Target, a Phage-Barnase-EndoU-ColicinE5/D-RelE like nuclease 3 domain-containing protein from Candidatus Nomurabacteria: MKENSNFYVDENLKLKEYLEKAKTLYIKNNEIYCPYFQQKITLNSDGFNHLQFKPNRMPRNISAQIRKLSLLKRALEIIPKIGTLQEYRTRIEKVGKKGNDNFFKTKNVQYWGFHAILQDKKNKIIIVLKQIGDGKIIFWSVMADSKQKLYKDGIEEE

Starting minibinder, 70 residues: EEKIFRYRAYLDIEKNEFYVEINLESPNPESPEFIELKKLFEKAAKTKDQKLIKEFAKKFNEYVKKEISQ

In silico complex, binder last:
Amino acid sequence: MKENSNFYVDENLKLKEYLEKAKTLYIKNNEIYCPYFQQKITLNSDGFNHLQFKPNRMPRNISAQIRKLSLLKRALEIIPKIGTLQEYRTRIEKVGKKGNDNFFKTKNVQYWGFHAILQDKKNKIIIVLKQIGDGKIIFWSVMADSKQKLYKDGIEEE
Amino acid sequence: EEKIFRYRAYLDIEKNEFYVEINLESPNPESPEFIELKKLFEKAAKTKDQKLIKEFAKKFNEYVKKEISQ
Repeated sequence: MKENSNFYVDENLKLKEYLEKAKTLYIKNNEIYCPYFQQKITLNSDGFNHLQFKPNRMPRNISAQIRKLSLLKRALEIIPKIGTLQEYRTRIEKVGKKGNDNFFKTKNVQYWGFHAILQDKKNKIIIVLKQIGDGKIIFWSVMADSKQKLYKDGIEEE
Repeated sequence: EEKIFRYRAYLDIEKNEFYVEINLESPNPESPEFIELKKLFEKAAKTKDQKLIKEFAKKFNEYVKKEISQ
């Protein structure tokens, strides 16, 4: 009948440690040069929140957050070395809140996916950058590309 | 309307080499520019020649930029 509280506490403590490291990385690396764009991209709260929450605003489970956060430092180290693109997606999205007239503002949203292999060819990762309209290009996500499946609804779903 | 351009390859950062696997996709697969790009992709993937793969990657970038500016 007893829950395994030691296991549960260990995961939560681990997540807290990864989040603190990620916050530090965001503060120290709030902008990173990306050769593909020949400009800096931004690490901001929208991207940081995306590592913790799914597009439907539900929190990612603890293990999923830890997986993304564990790749963060590597992703930031790779971005300055990226000169070629592997995936591009664009679409019109509703942004902001619907007003009383049921009207959303819409903007063109762009996603860029960069695929890399980490040292020893053991880990394949995907780095996603995002831009809404003419706004800043931000770091949006990092994920492992295990089993080589593609995202059915696009790279922003992770 | 959503536009998707992609191919599957992985950059080995330390070796500066690509590992090309499969699939080249475009929203305009019948255009002459894409057909030319696809021929280069197939040759690069078959030979695994890093010079051809890097040439393809450069032309893919140019193709995407041209298509989205129109």

The site centred on the target's strand from Gln86 to Arg91 and a second stretch from His115 to Ile117. The binder's first strand paired with both through backbone hydrogen bonds, while its second helix lay against target Tyr36, Thr84, Leu85 and Tyr88. All structures and binding effects described here were predicted by computation, not measured.

Every substitution was in the binder, and each mutant was compared with its parent, the best design up to then.

## Mutant 1: position 9

Lysine in place of Ala9 came out behind in the prediction. The alanine, in the first strand, had only grazed target Gln86 and His115, yet the mutant had no reliable docked structure. A long, charged side chain may not fit so close to the paired strands.

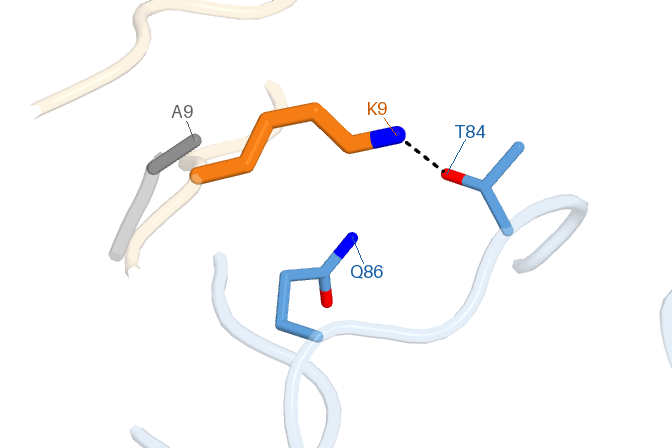
Lysine in place of Ala9 near target Thr84 and Gln86, with the old side chain gray, the new one orange and target residues blue. Throughout, dashed lines are the polar contacts of just the one model drawn; the discussion ignores those that don't recur across predictions.

## Mutant 2: position 61

Glutamine in place of Asn61 came out ahead and became the parent. This helix residue still rested on target Tyr36 and hydrogen-bonded to the Leu85 backbone, but gave up its bond to Gly83. Binder Tyr19 also left target Ile117. The contacts offered no clear reason for the gain, though the longer amide may reach Leu85 more comfortably.

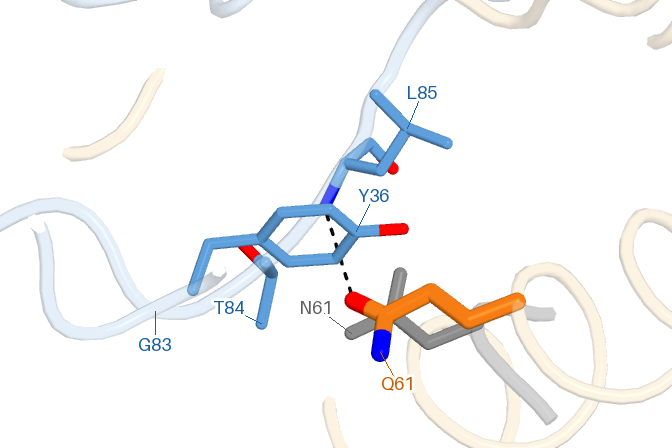
Glutamine in place of Asn61, with target Tyr36, Gly83, Thr84 and Leu85.

## Mutant 3: positions 7 and 11

With phenylalanine in place of Tyr7 and tyrosine in place of Leu11, the mutant fell behind. Both strand positions kept their backbone pairing. Position 7, now without a hydroxyl, lost its other hydrogen bonds to target Leu85 and Gln86 and its packing on Leu85. Binder Gln61 lost its Leu85 bond too. That pointed toward position 7 without clearing position 11.

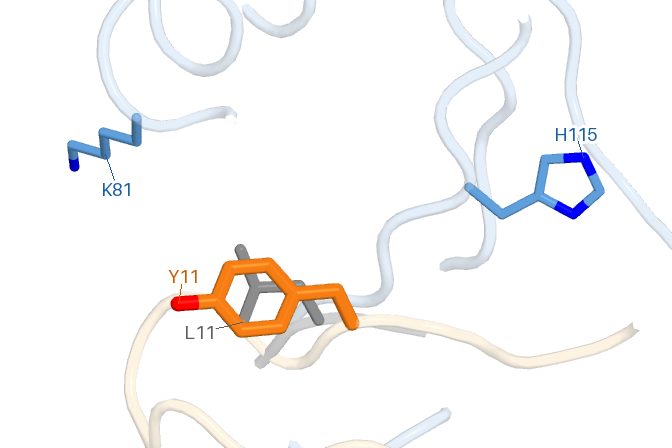
Tyrosine in place of Leu11, with target Lys81 and His115.

## Mutant 4: position 7

Histidine in place of Tyr7 also came out behind. It preserved the strand pairing and the bond to the target's Leu85 backbone, but lost the packing on Leu85 and the additional bond to Gln86. A smaller polar ring apparently did only part of tyrosine's job.

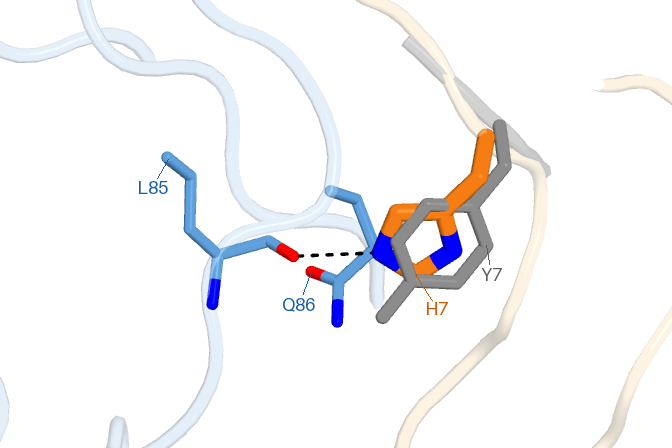
Histidine in place of Tyr7, with target Leu85 and Gln86.

## Mutant 5: position 15

Glutamate in place of Lys15 finished level with the parent and was not kept. The loop lysine had no consistent target contact in this parent, and glutamate only brushed target Lys121. Binder Asp12 gained a salt bridge to that lysine, with no net predicted benefit.

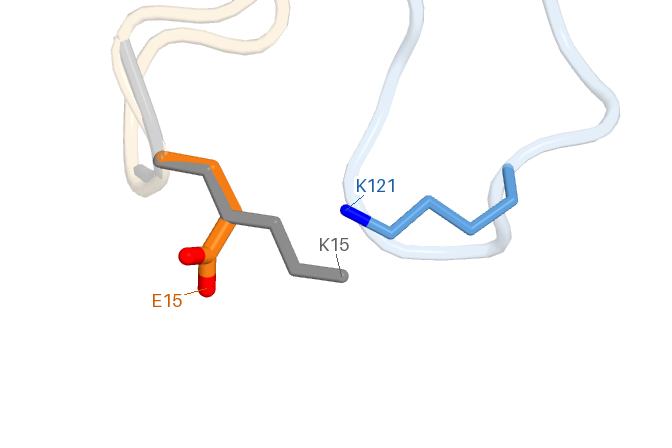
Glutamate in place of Lys15, with target Lys121.

## Mutant 6: position 7

The prediction put phenylalanine in place of Tyr7, this time alone, behind the parent. No dependable binding arrangement emerged. Since the two residues differ only by a hydroxyl, that group probably helped anchor the ring against target Leu85 and Gln86.

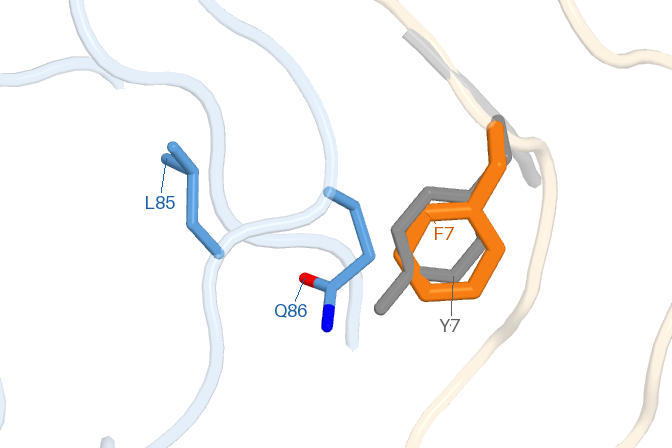
Phenylalanine in place of Tyr7, with target Leu85 and Gln86.

## Mutant 7: position 68

Valine in place of Ile68 made no appreciable difference, and isoleucine stayed. Both branched hydrophobic side chains packed against target Tyr88 from the end of the second helix.

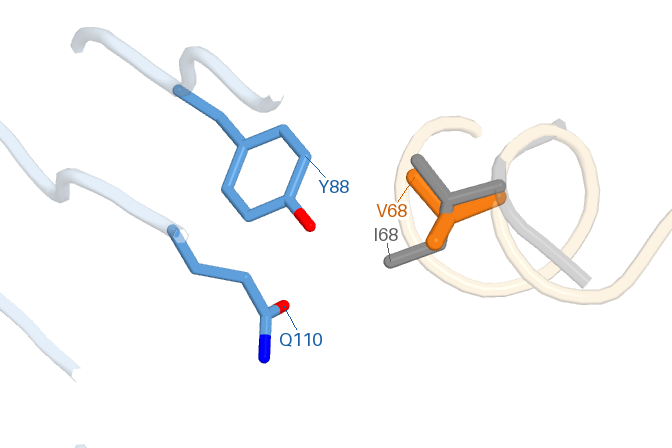
Valine in place of Ile68, with target Tyr88 and Gln110.

## Mutant 8: positions 8 and 9

Lysine in place of Arg8, together with leucine in place of Ala9, came out far behind. The arginine had formed a salt bridge with target Asp145 and leaned on Leu150, but the mutant could not be placed with confidence. Lysine preserves the charge, so crowding at position 9 was a plausible cause, although either substitution could have contributed.

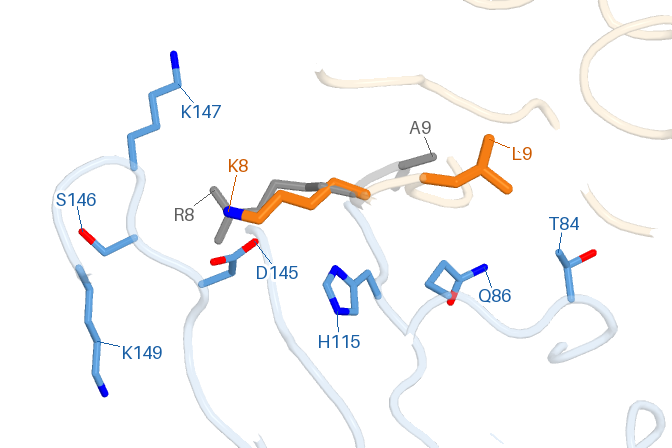
Lysine in place of Arg8 and leucine in place of Ala9, with target residues including Gln86, His115 and Asp145.

## Mutant 9: positions 2 and 12

Leucine in place of Glu2 and tyrosine in place of Asp12 came out ahead, and both were carried forward. Leucine traded a salt bridge with target Arg89 for packing along Arg89, Arg91 and Glu156, removing a like-charge approach to Glu156. Tyrosine lay on target Ile117 as aspartate had, and an aromatic ring plausibly suits that hydrophobic neighbour better. The gain came despite binder Tyr7 losing its additional bond to target Gln86, and could not be assigned to either substitution.

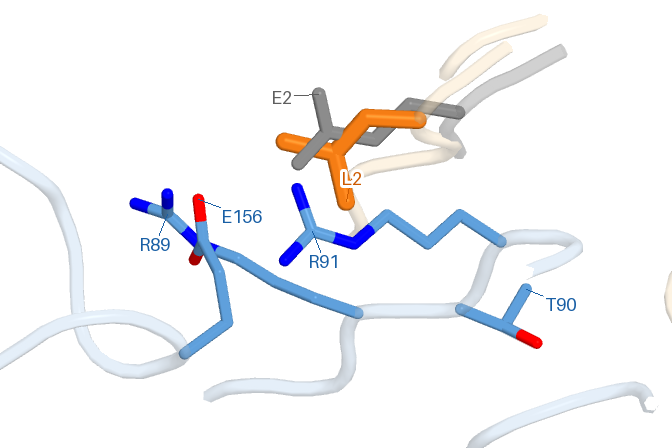
Leucine in place of Glu2, with target Arg89, Thr90, Arg91 and Glu156.

## Mutant 10: positions 7 and 11

Histidine in place of Tyr7 plus aspartate in place of Leu11 landed far behind, with no trustworthy complex. In the parent, these positions had paired with target Gln86 and with His115 and Ile117, respectively, so both parts of the strand interface were altered at once.

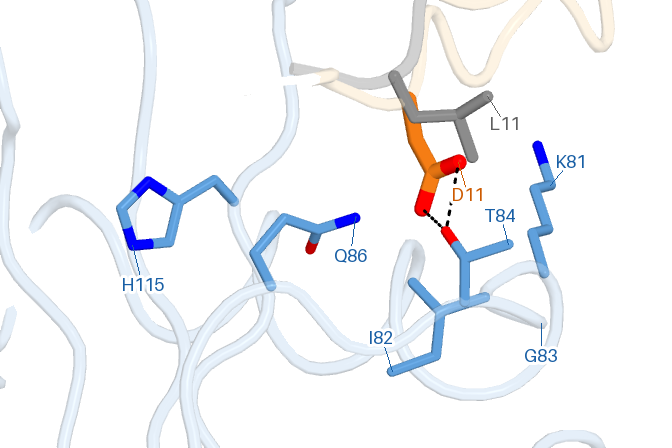
Aspartate in place of Leu11, with target residues including Lys81, Thr84 and His115.

## Mutant 11: positions 9 and 15

The mutant with glutamate in place of Ala9 and leucine in place of Lys15 came out far behind. Its position on the target was uncertain. Lys15 had offered only a like-charge approach to target Lys121, so suspicion fell on position 9, where larger residues of three different chemistries had now appeared in losing mutants.

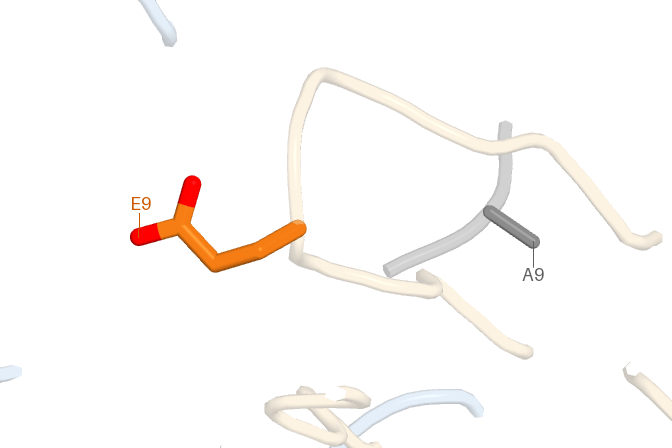
Glutamate in place of Ala9, laid onto the parent's pose, with no target residue near enough to draw.

## Mutant 12: positions 1 and 57

Aspartate in place of Glu1 and glycine in place of Ala57 left the design far behind, without a convincing docked model. Glu1 had hardly reached target Thr90 and Arg91, whereas Ala57 had sat against Thr84. Glycine removes that methyl group and tends to destabilize helices, making it the likelier, though unproven, cause.

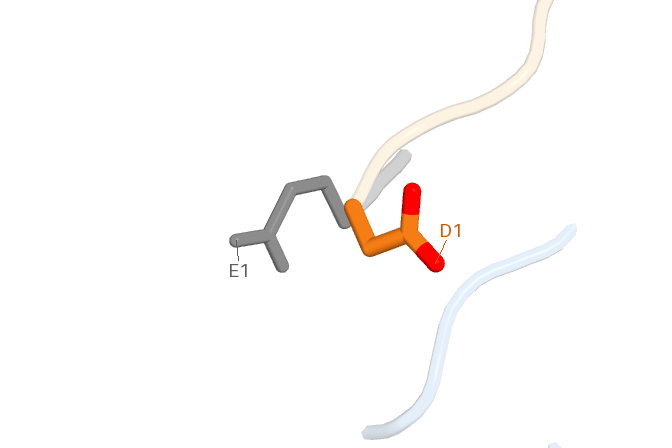
Aspartate in place of Glu1, with no target residue near enough to draw.

## Mutant 13: position 68

Retried on the newer parent, valine in place of Ile68 came out behind. It still packed on target Tyr88, so the contacts did not explain why a previously neutral substitution now carried a cost.

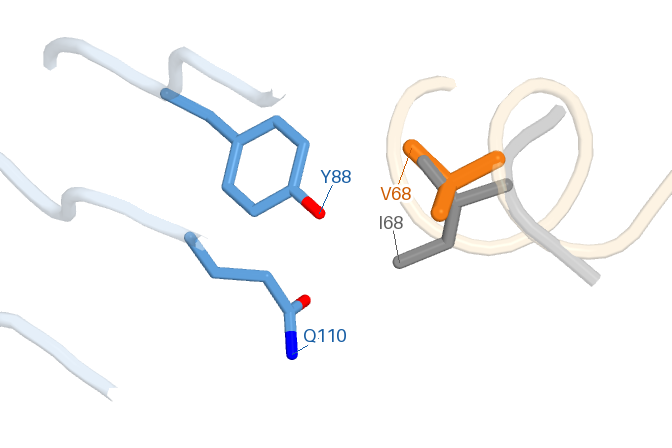
Valine in place of Ile68, with target Tyr88 and Gln110.

## Mutant 14: positions 6 and 61

Asparagine in place of Arg6 with leucine in place of Gln61 fell far behind in the prediction. No reliable complex was found. Arg6 had lain against target Glu87, an opposite charge, though also near Arg89. Gln61 had hydrogen-bonded to the target's Leu85 backbone, which a leucine side chain cannot do. Either loss could have mattered.

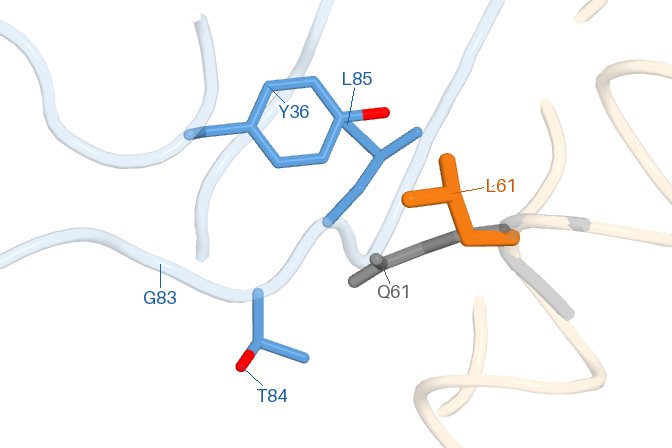
Leucine in place of Gln61, laid onto the parent's pose, with target Tyr36, Gly83, Thr84 and Leu85.

## Mutant 15: position 7

On this parent, histidine in place of Tyr7 came out far behind, and the docking became unreliable. Tyrosine already lacked its additional bond to target Gln86 here, so that bond could not be its whole advantage. Its reach and packing against target Leu85 probably counted too.

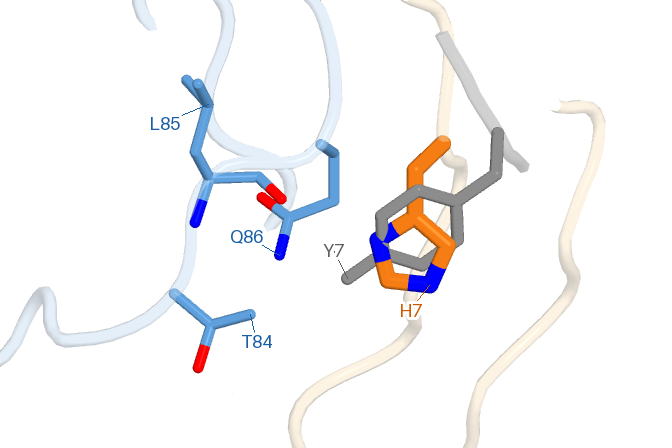
Histidine in place of Tyr7, with target Thr84, Leu85 and Gln86.

## Mutant 16: positions 5 and 14

Far behind came the mutant with leucine in place of Phe5 and arginine in place of Glu14. Phe5 had paired with and packed on target Tyr88, and Glu14 had touched Gln119. The mutant had no dependable placement. Losing the aromatic contact or adding positive charge near target Lys121 might have been responsible.

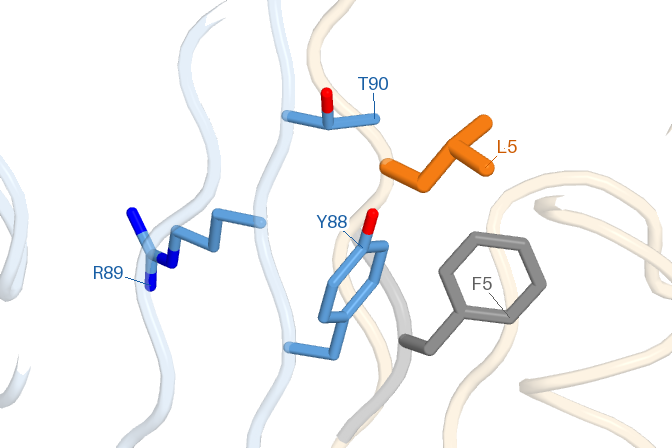
Leucine in place of Phe5, laid onto the parent's pose, with target Tyr88, Arg89 and Thr90.

## Mutant 17: positions 2 and 15

Glutamate in place of Leu2 and glutamate in place of Lys15 came out ahead, giving a new parent. The restored Glu2 formed salt bridges with target Arg89 and Arg91. Glu15 turned a like-charge approach to target Lys121 into a salt bridge, and binder Tyr7 regained its additional bond to target Gln86. Better charge pairing was a reasonable explanation, but Glu15 alone had been neutral on an earlier parent, so neither substitution could claim the gain.

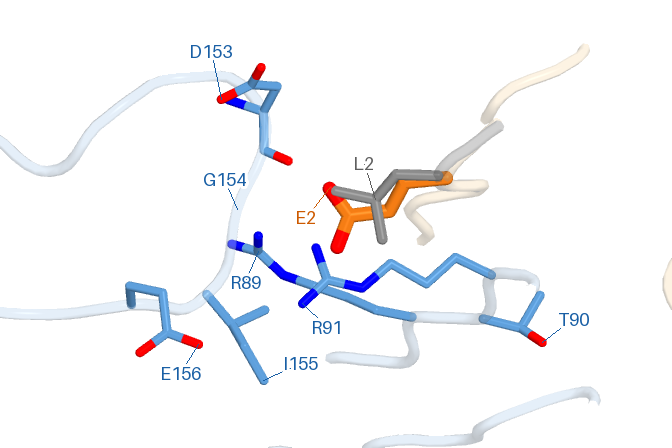
Glutamate in place of Leu2, with target residues including Arg89, Arg91 and Glu156.

## Mutant 18: position 11

Aspartate in place of Leu11 came out far behind, even though the backbone bonds to target His115 and Ile117 survived. Binder Tyr7 lost its additional bond to target Gln86, and binder Glu2 came close to the like-charged target Glu156. Aspartate is a poor strand former and costly to shield from water, which may explain what the local contacts did not.

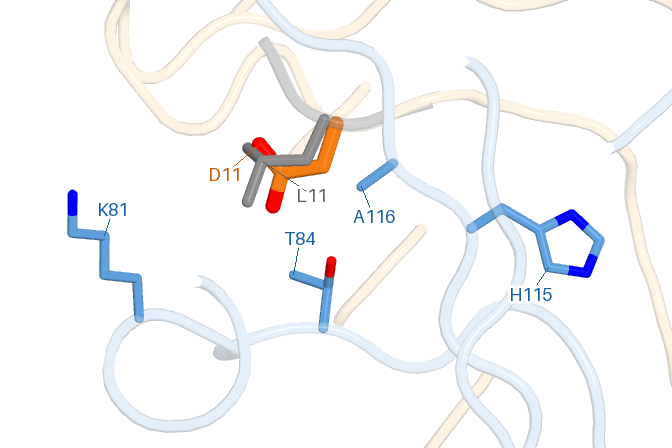
Aspartate in place of Leu11, with target Lys81, Thr84, His115 and Ala116.

## The best design and what the target favored

Mutant 17 was the best overall: EEKIFRYRAYLYIEENEFYVEINLESPNPESPEFIELKKLFEKAAKTKDQKLIKEFAKKFQEYVKKEISQ

It differed from the start by Tyr12, Glu15 and Gln61, and came out far ahead of it in the prediction, with a confidently modelled interface.

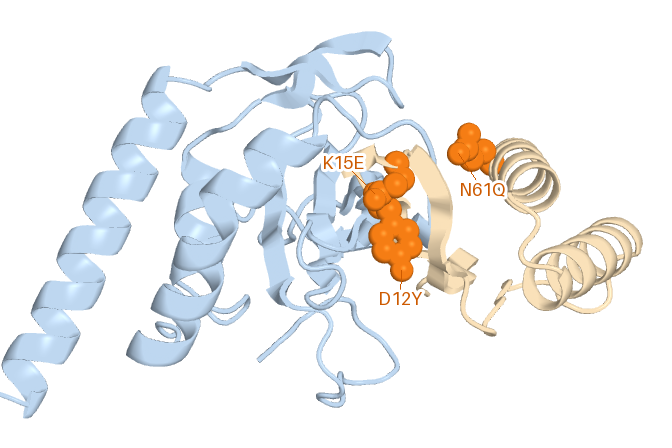
The final complex, target pale blue and binder pale orange, with side chains that differ from the start as orange spheres.

The predictions favored a binder strand paired with target Thr90, Tyr88, Gln86, His115 and Ile117. The best-supported side chains along it were tyrosine at 7, combining packing with hydrogen bonding, a small alanine at 9, and leucine at 11. Binder Tyr10 spanned target His115 to Ile117, Lys124 and Asp145, but was never varied.

On the helix, the predictions preferred glutamine at 61, reaching the target's Leu85 backbone, and isoleucine at 68, against target Tyr88. Evidence from paired substitutions was less direct. It favored keeping Phe5, Arg6, Arg8 and Ala57, placing tyrosine at 12 over target Ile117, and facing target Arg89, Arg91 and Lys121 with glutamates at 2 and 15.

The predictions argued most clearly against enlarging position 9, putting aspartate at 11, or exchanging Tyr7 for even a similar ring.